Substitutions in a minibinder against a Nocardioides ATP-dependent endonuclease

Target, ATP-dependent endonuclease (possibly one domain): MTPRTVVLVEGDSDAVVVALLARRNGLVEATEVVPMGGVTNVGRHVRRLASGERGVLVLGLCDAPERRFLERAEPALDGIFVCDRDLEEELIRAVGPDQVLDVLDELDELGRFRTFQAQPEWRERPLPDQLRRFAGTRSGRKAVLAERLAGRLTPRTTPRALAELFAVVERQAVER

Starting binder: MTDDELLRALARLGRPSPDPEERARQFEERLAGLGLTPAEQEEVREVKRMVKLSPSYYDAVSR

Here is the predicted structure of the unmutated complex.
Amino acid sequence: MTPRTVVLVEGDSDAVVVALLARRNGLVEATEVVPMGGVTNVGRHVRRLASGERGVLVLGLCDAPERRFLERAEPALDGIFVCDRDLEEELIRAVGPDQVLDVLDELDELGRFRTFQAQPEWRERPLPDQLRRFAGTRSGRKAVLAERLAGRLTPRTTPRALAELFAVVERQAVER
Amino acid sequence: MTDDELLRALARLGRPSPDPEERARQFEERLAGLGLTPAEQEEVREVKRMVKLSPSYYDAVSR
């Protein structure tokens, strides 16, 4: 069965989070998730989808600084959803810093985080800012952390951009 | 299966073959080797169909 909604996202970590939430919402069969490899590629992807299958709803998810790239493709996009300032910050805010620390402990990363946190440049900054930066200091940590934090979301804590995106996906799935 | 179990299964499947003819066969061979029940295997197939992860994702999570 051909998926009825395609969700274009920037990269693999975004794609994994969206896929896990689609699964949690019972929308696996209705959803295809495609990392664009950067938001500047949105034109290529919407053109490919237009030349293929009819009746496909095409949604975009991006970080706030990248919104303008999706807006330029807006005639071909059926919806744009924006994480502010990015997906990582949305997730950290949604689950709360204490749960993020628990996840780091589970990953055997808490000691490394405490060393990072103690650096003069960082030790006076708010904990959420420290966590966001730490997540970005190693290849792969960002993706693994995003996956684990998505698993800690509840319907009430799900970031608004993602909740609204899945409301649209769900509505399309009911319509056919 | 839990989200964590699913993601570990995807990571164990590894980088897909660049050869389209081999890709489907390789996937099924690797999936069969993971020790999953048939229902769990179907869950993995569904998610693999849904999400088009780049080859670099598998490199990042397999190490």

All structures and binding effects here are computed, and however reasonable they seem, none has been measured.

Mutant 1. What does L7H do in the binder's first helix? Prediction: affinity decreases. Leucine packs against target L20 and E147. Histidine hydrogen-bonds to E147 and reaches R148 but leaves L20, suggesting that the polar bond is a poor trade for hydrophobic packing.

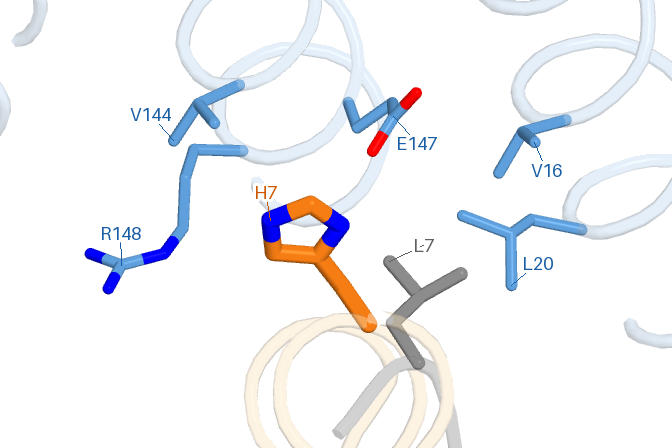
L7H near target L20, E147 and R148, with the old side chain gray, the new one orange and the target blue. Dashes in these pictures mark polar contacts in a single prediction; the text follows the consensus of the predictions, so the two can differ.

Mutant 2. How does Q41A, in binder helix 3, compare with the baseline? Prediction: affinity is essentially unchanged. Neither residue contacts the target steadily, which probably explains the tolerance, although binder Y57 loses its hydrogen bond to target E147.

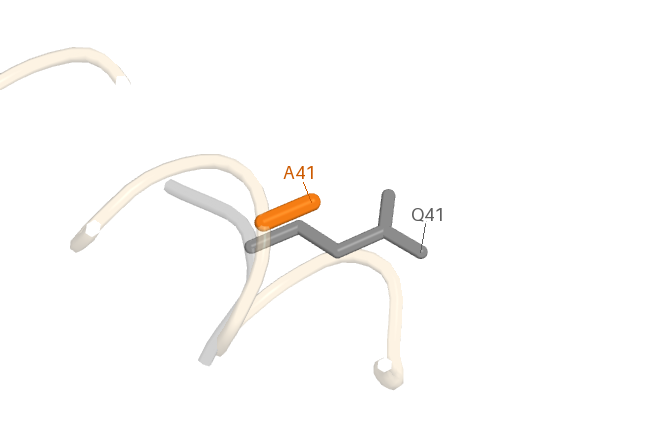
Q41A, with no target residue close enough to draw.

Mutant 3. What follows from E43R in binder helix 3 with S54E in the following loop? Prediction: affinity decreases sharply. A salt bridge to target R23 becomes a pairing of positive charges. Meanwhile, glutamate replaces serine's side-chain hydrogen bond to target D12 with a second acid. Either repulsion could contribute.

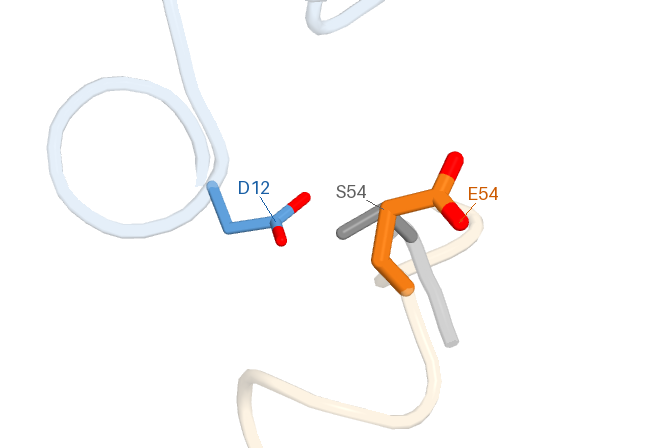
S54E beside target D12.

Mutant 4. What about the binder substitution S54G alone? Prediction: affinity decreases. The backbone hydrogen bond to target D12 survives, but the hydroxyl's bond is gone. Binder K52 also loses its backbone bond to target V33, so glycine may loosen the loop.

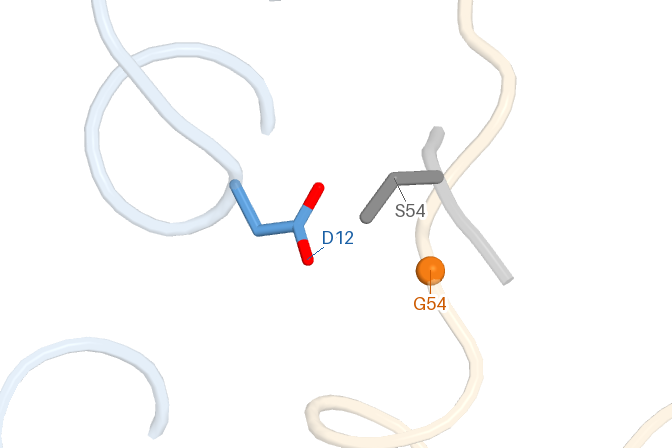
S54G beside target D12.

Mutant 5. How does M50F fare in binder helix 3? Prediction: there is a large decrease in affinity. Phenylalanine keeps methionine's contacts with target A19, A22, V28 and T31 and adds packing on V33, while binder Y57 loses its bond to target E147. These changes hardly explain the drop, but a rigid ring may fit worse than flexible methionine.

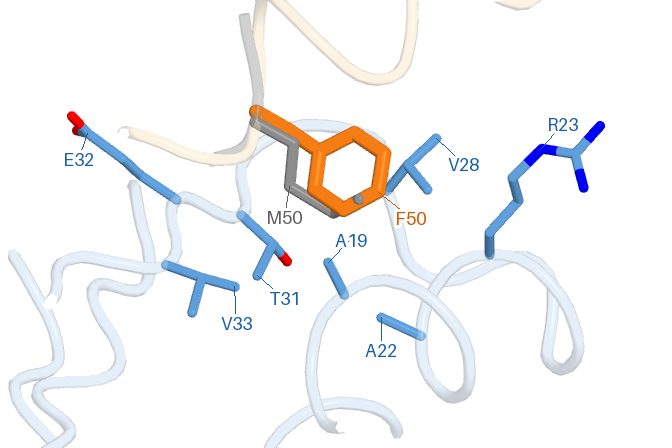
M50F among target A19, A22, V28, T31 and V33.

Mutant 6. What happens with D4E and A60E, in binder helices 1 and 4? Prediction: affinity holds steady. Position 4 loses its salt bridge to target R148, and position 60 grazes target S139 instead of G140. That bridge appears dispensable here.

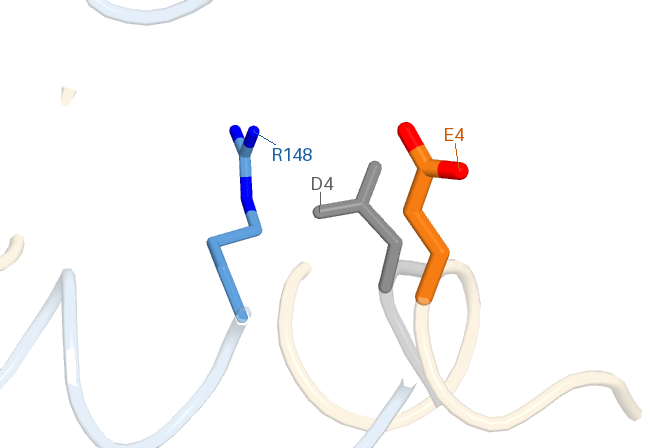
D4E near target R148.

Mutant 7. What comes of M1W at the binder's N-terminus with V47Q in helix 3? Prediction: affinity decreases greatly, and no reliable bound arrangement emerges. In the baseline, M1's backbone bonds to target R23, and V47 lies just within reach of R23 and V28. With no dependable new contacts to inspect, the cause stays open.

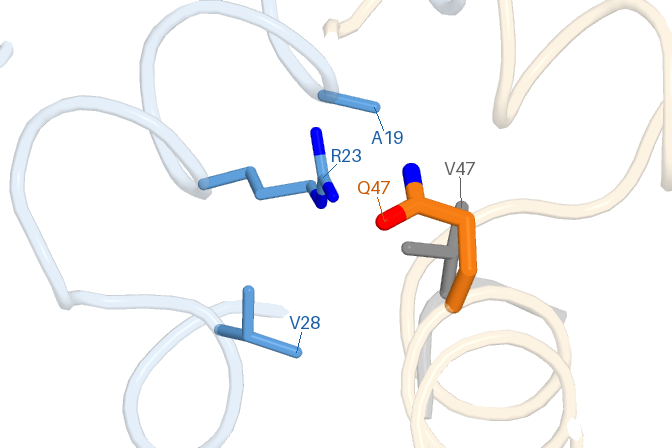
V47Q, overlaid on the baseline's pose, near target A19, R23 and V28.

Mutant 8. What do E46A in binder helix 3 and S54P do together? Prediction: affinity decreases. Alanine removes a negative charge near target E29, which binder R49 now salt-bridges. However, proline lacks both a hydroxyl and a backbone NH, and both hydrogen bonds to target D12 disappear. That loss may outweigh any relief.

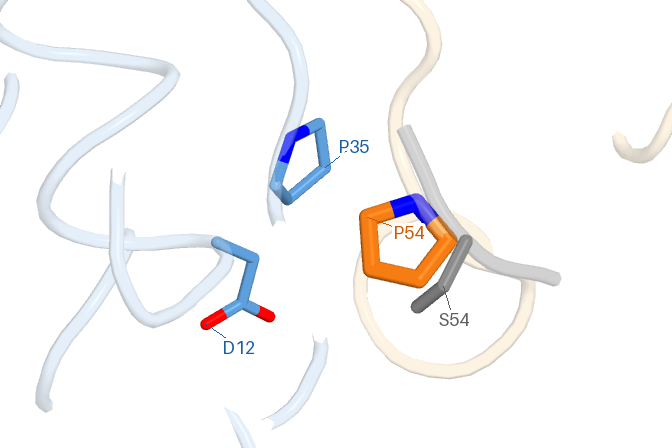
S54P near target D12 and P35.

Mutant 9. How does the binder respond to R49V in helix 3? Prediction: affinity decreases. Neither residue holds a steady target contact, so contacts offer no explanation. Valine's low helix propensity, or the loss of positive charge near target E29, might matter.

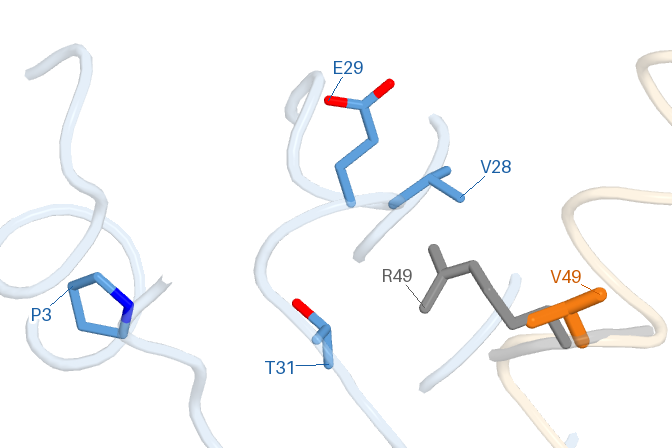
R49V near target V28, E29 and T31.

Mutant 10. What results from Y58W and A60E in binder helix 4? Prediction: affinity increases, making this the baseline. Position 58 has no steady target contact before or after. E60 brushes target A143 as well as G140, and binder M50 gains packing on target V33. These small changes identify neither substitution as the cause.

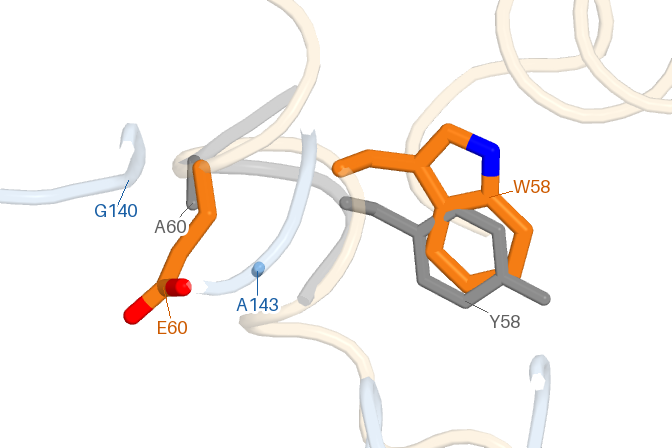
Y58W and A60E, with target G140 and A143.

Mutant 11. What is the effect of D3R in binder helix 1 with L53K in the loop? Prediction: affinity decreases steeply, with no trustworthy placement on the target. D3 normally salt-bridges target R23 and R24, and L53 packs against target D12 and V16. Charge repulsion and lost hydrophobic packing are both plausible causes.

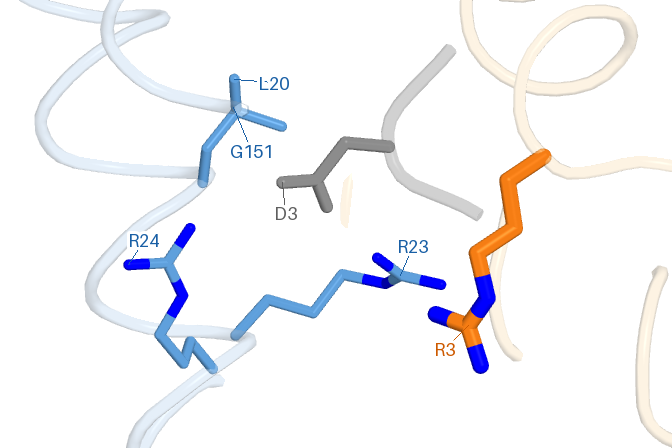
D3R, overlaid on the baseline's pose, near target L20, R23 and R24.

Mutant 12. How does D4E fare alongside K48M in binder helix 3? Prediction: affinity increases, and both substitutions join the baseline. E4 retains aspartate's salt bridge to target R148, and neither residue at 48 steadily touches the target. The contacts leave the gain unexplained.

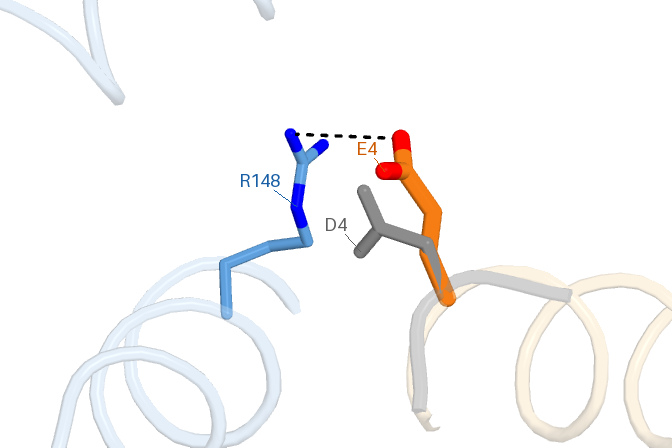
D4E beside target R148.

Mutant 13. What happens with D3L and Y57W, in binder helices 1 and 4? Prediction: affinity stays about level, so the baseline stands. Leucine gives up the salt bridges to target R23 and R24 but packs on L20, R24 and G151. Tryptophan preserves tyrosine's packing on target D12, V16 and E147 and its hydrogen bond to E147. New packing, or binder E4's new bridge to target R152, may offset the lost bridges.

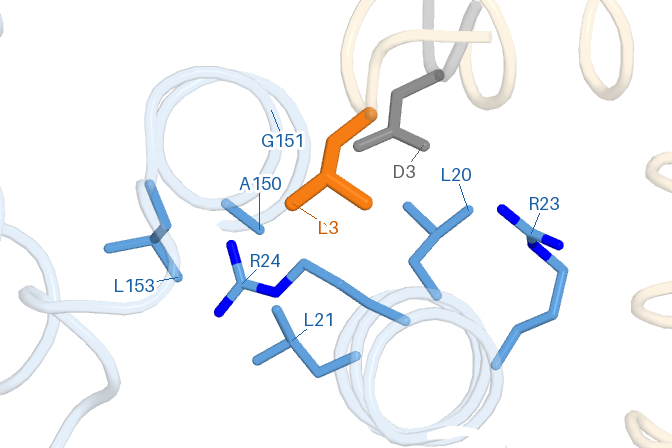
D3L among target L20, R23, R24 and G151.

Mutant 14. What does L7Y do with K52R in the binder's loop? Prediction: affinity decreases. Tyrosine reaches target V16 and bonds to the V144 backbone but abandons L20. Arginine gains a salt bridge to target E32 and loses packing on V34. Leaving L20 echoes L7H, though either substitution could be responsible.

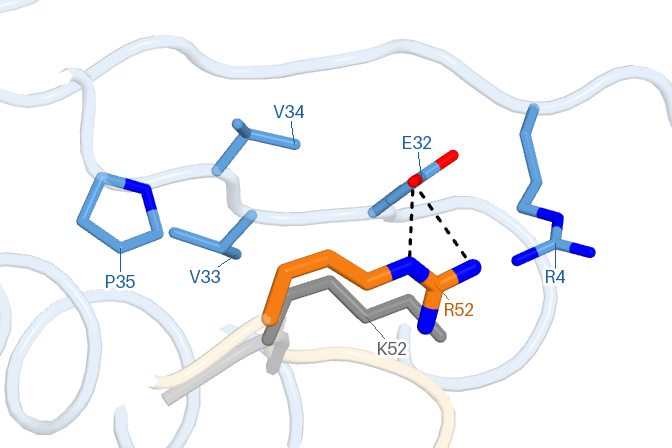
K52R beside target E32, V33 and V34.

Mutant 15. What does V47F do in binder helix 3? Prediction: affinity increases, and the substitution is kept. Valine only skims target R23 and V28, whereas phenylalanine packs against A19, L20 and R23. The ring probably covers a largely nonpolar patch that valine is too short to fill.

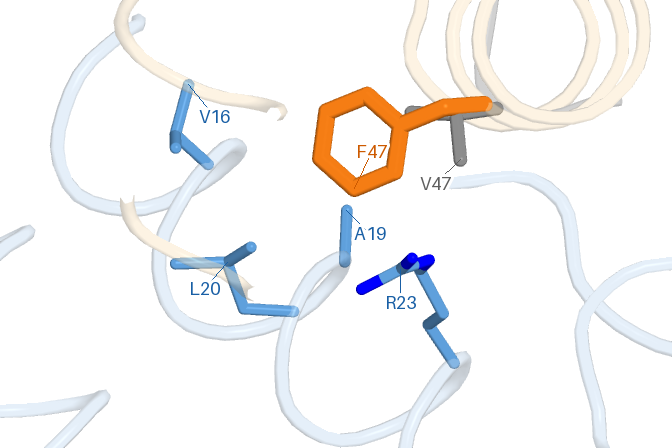
V47F against target A19, L20 and R23.

Mutant 16. What follows from R63N at the binder's C-terminus? Prediction: affinity barely moves, and arginine stays. Asparagine loses the salt bridge to target E109 but also removes a positive charge near target R112. The effects may cancel.

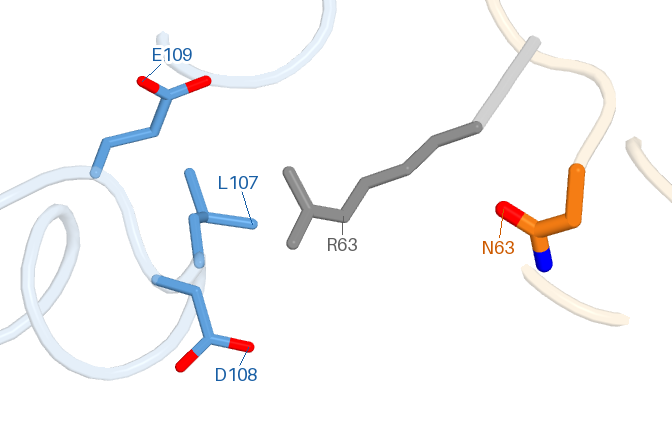
R63N near target L107, D108 and E109.

Mutant 17. What comes of pairing the binder substitutions M50H and S54A? Prediction: affinity decreases. Histidine bonds to the backbone of target V28 and T31 but loses methionine's packing on A19 and A22. Alanine keeps only the backbone bond to target D12. Either loss could contribute.

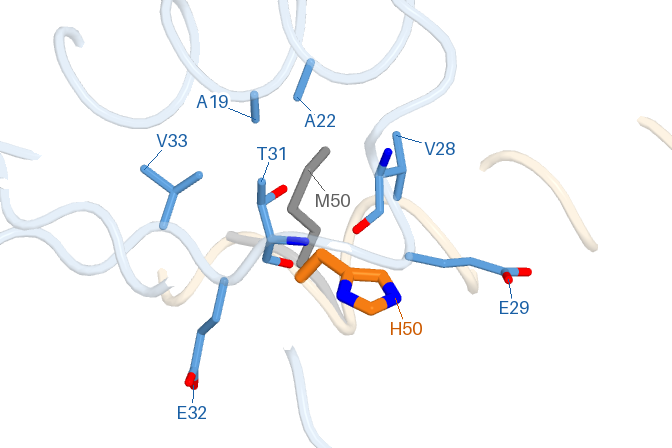
M50H among target A19, A22, V28 and T31.

The best design is mutant 15, carrying D4E, V47F, K48M, Y58W and A60E. Its predicted affinity is far above the starting binder's, and its interface is modelled with confidence.

Final binder: MTDEELLRALARLGRPSPDPEERARQFEERLAGLGLTPAEQEEVREFMRMVKLSPSYWDEVSR

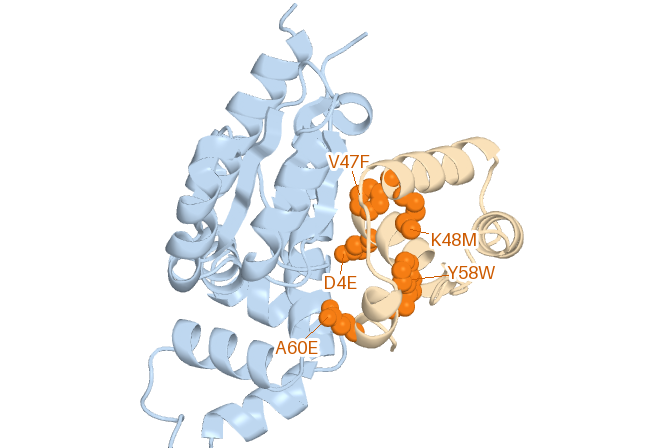
The final complex, with the target pale blue, the binder pale orange and the changed side chains as orange spheres.

The predictions favor nonpolar coverage of the target helix bearing V16, A19, L20 and A22. On the binder, that means leucine at 7, phenylalanine at 47 and flexible methionine at 50, with V51, L53 and an aromatic hydrogen-bond donor at 57 alongside. They also favor serine at 54, bonding to target D12 through both hydroxyl and backbone, while the backbones of binder residues 50 and 52 pair with target V33.

Near target R23 and R24, the models favor acids at binder positions 3 and 43, though leucine at 3 is tolerated alongside Y57W. Positive charges there look risky, but are tested only with other substitutions. Salt bridges from binder positions 4 and 63 seem optional, and the final model lacks the one from 4. The predictions argue against rings at binder positions 7 and 50, valine at 49, losing the hydroxyl at 54, and trading hydrophobic packing for extra polar bonds.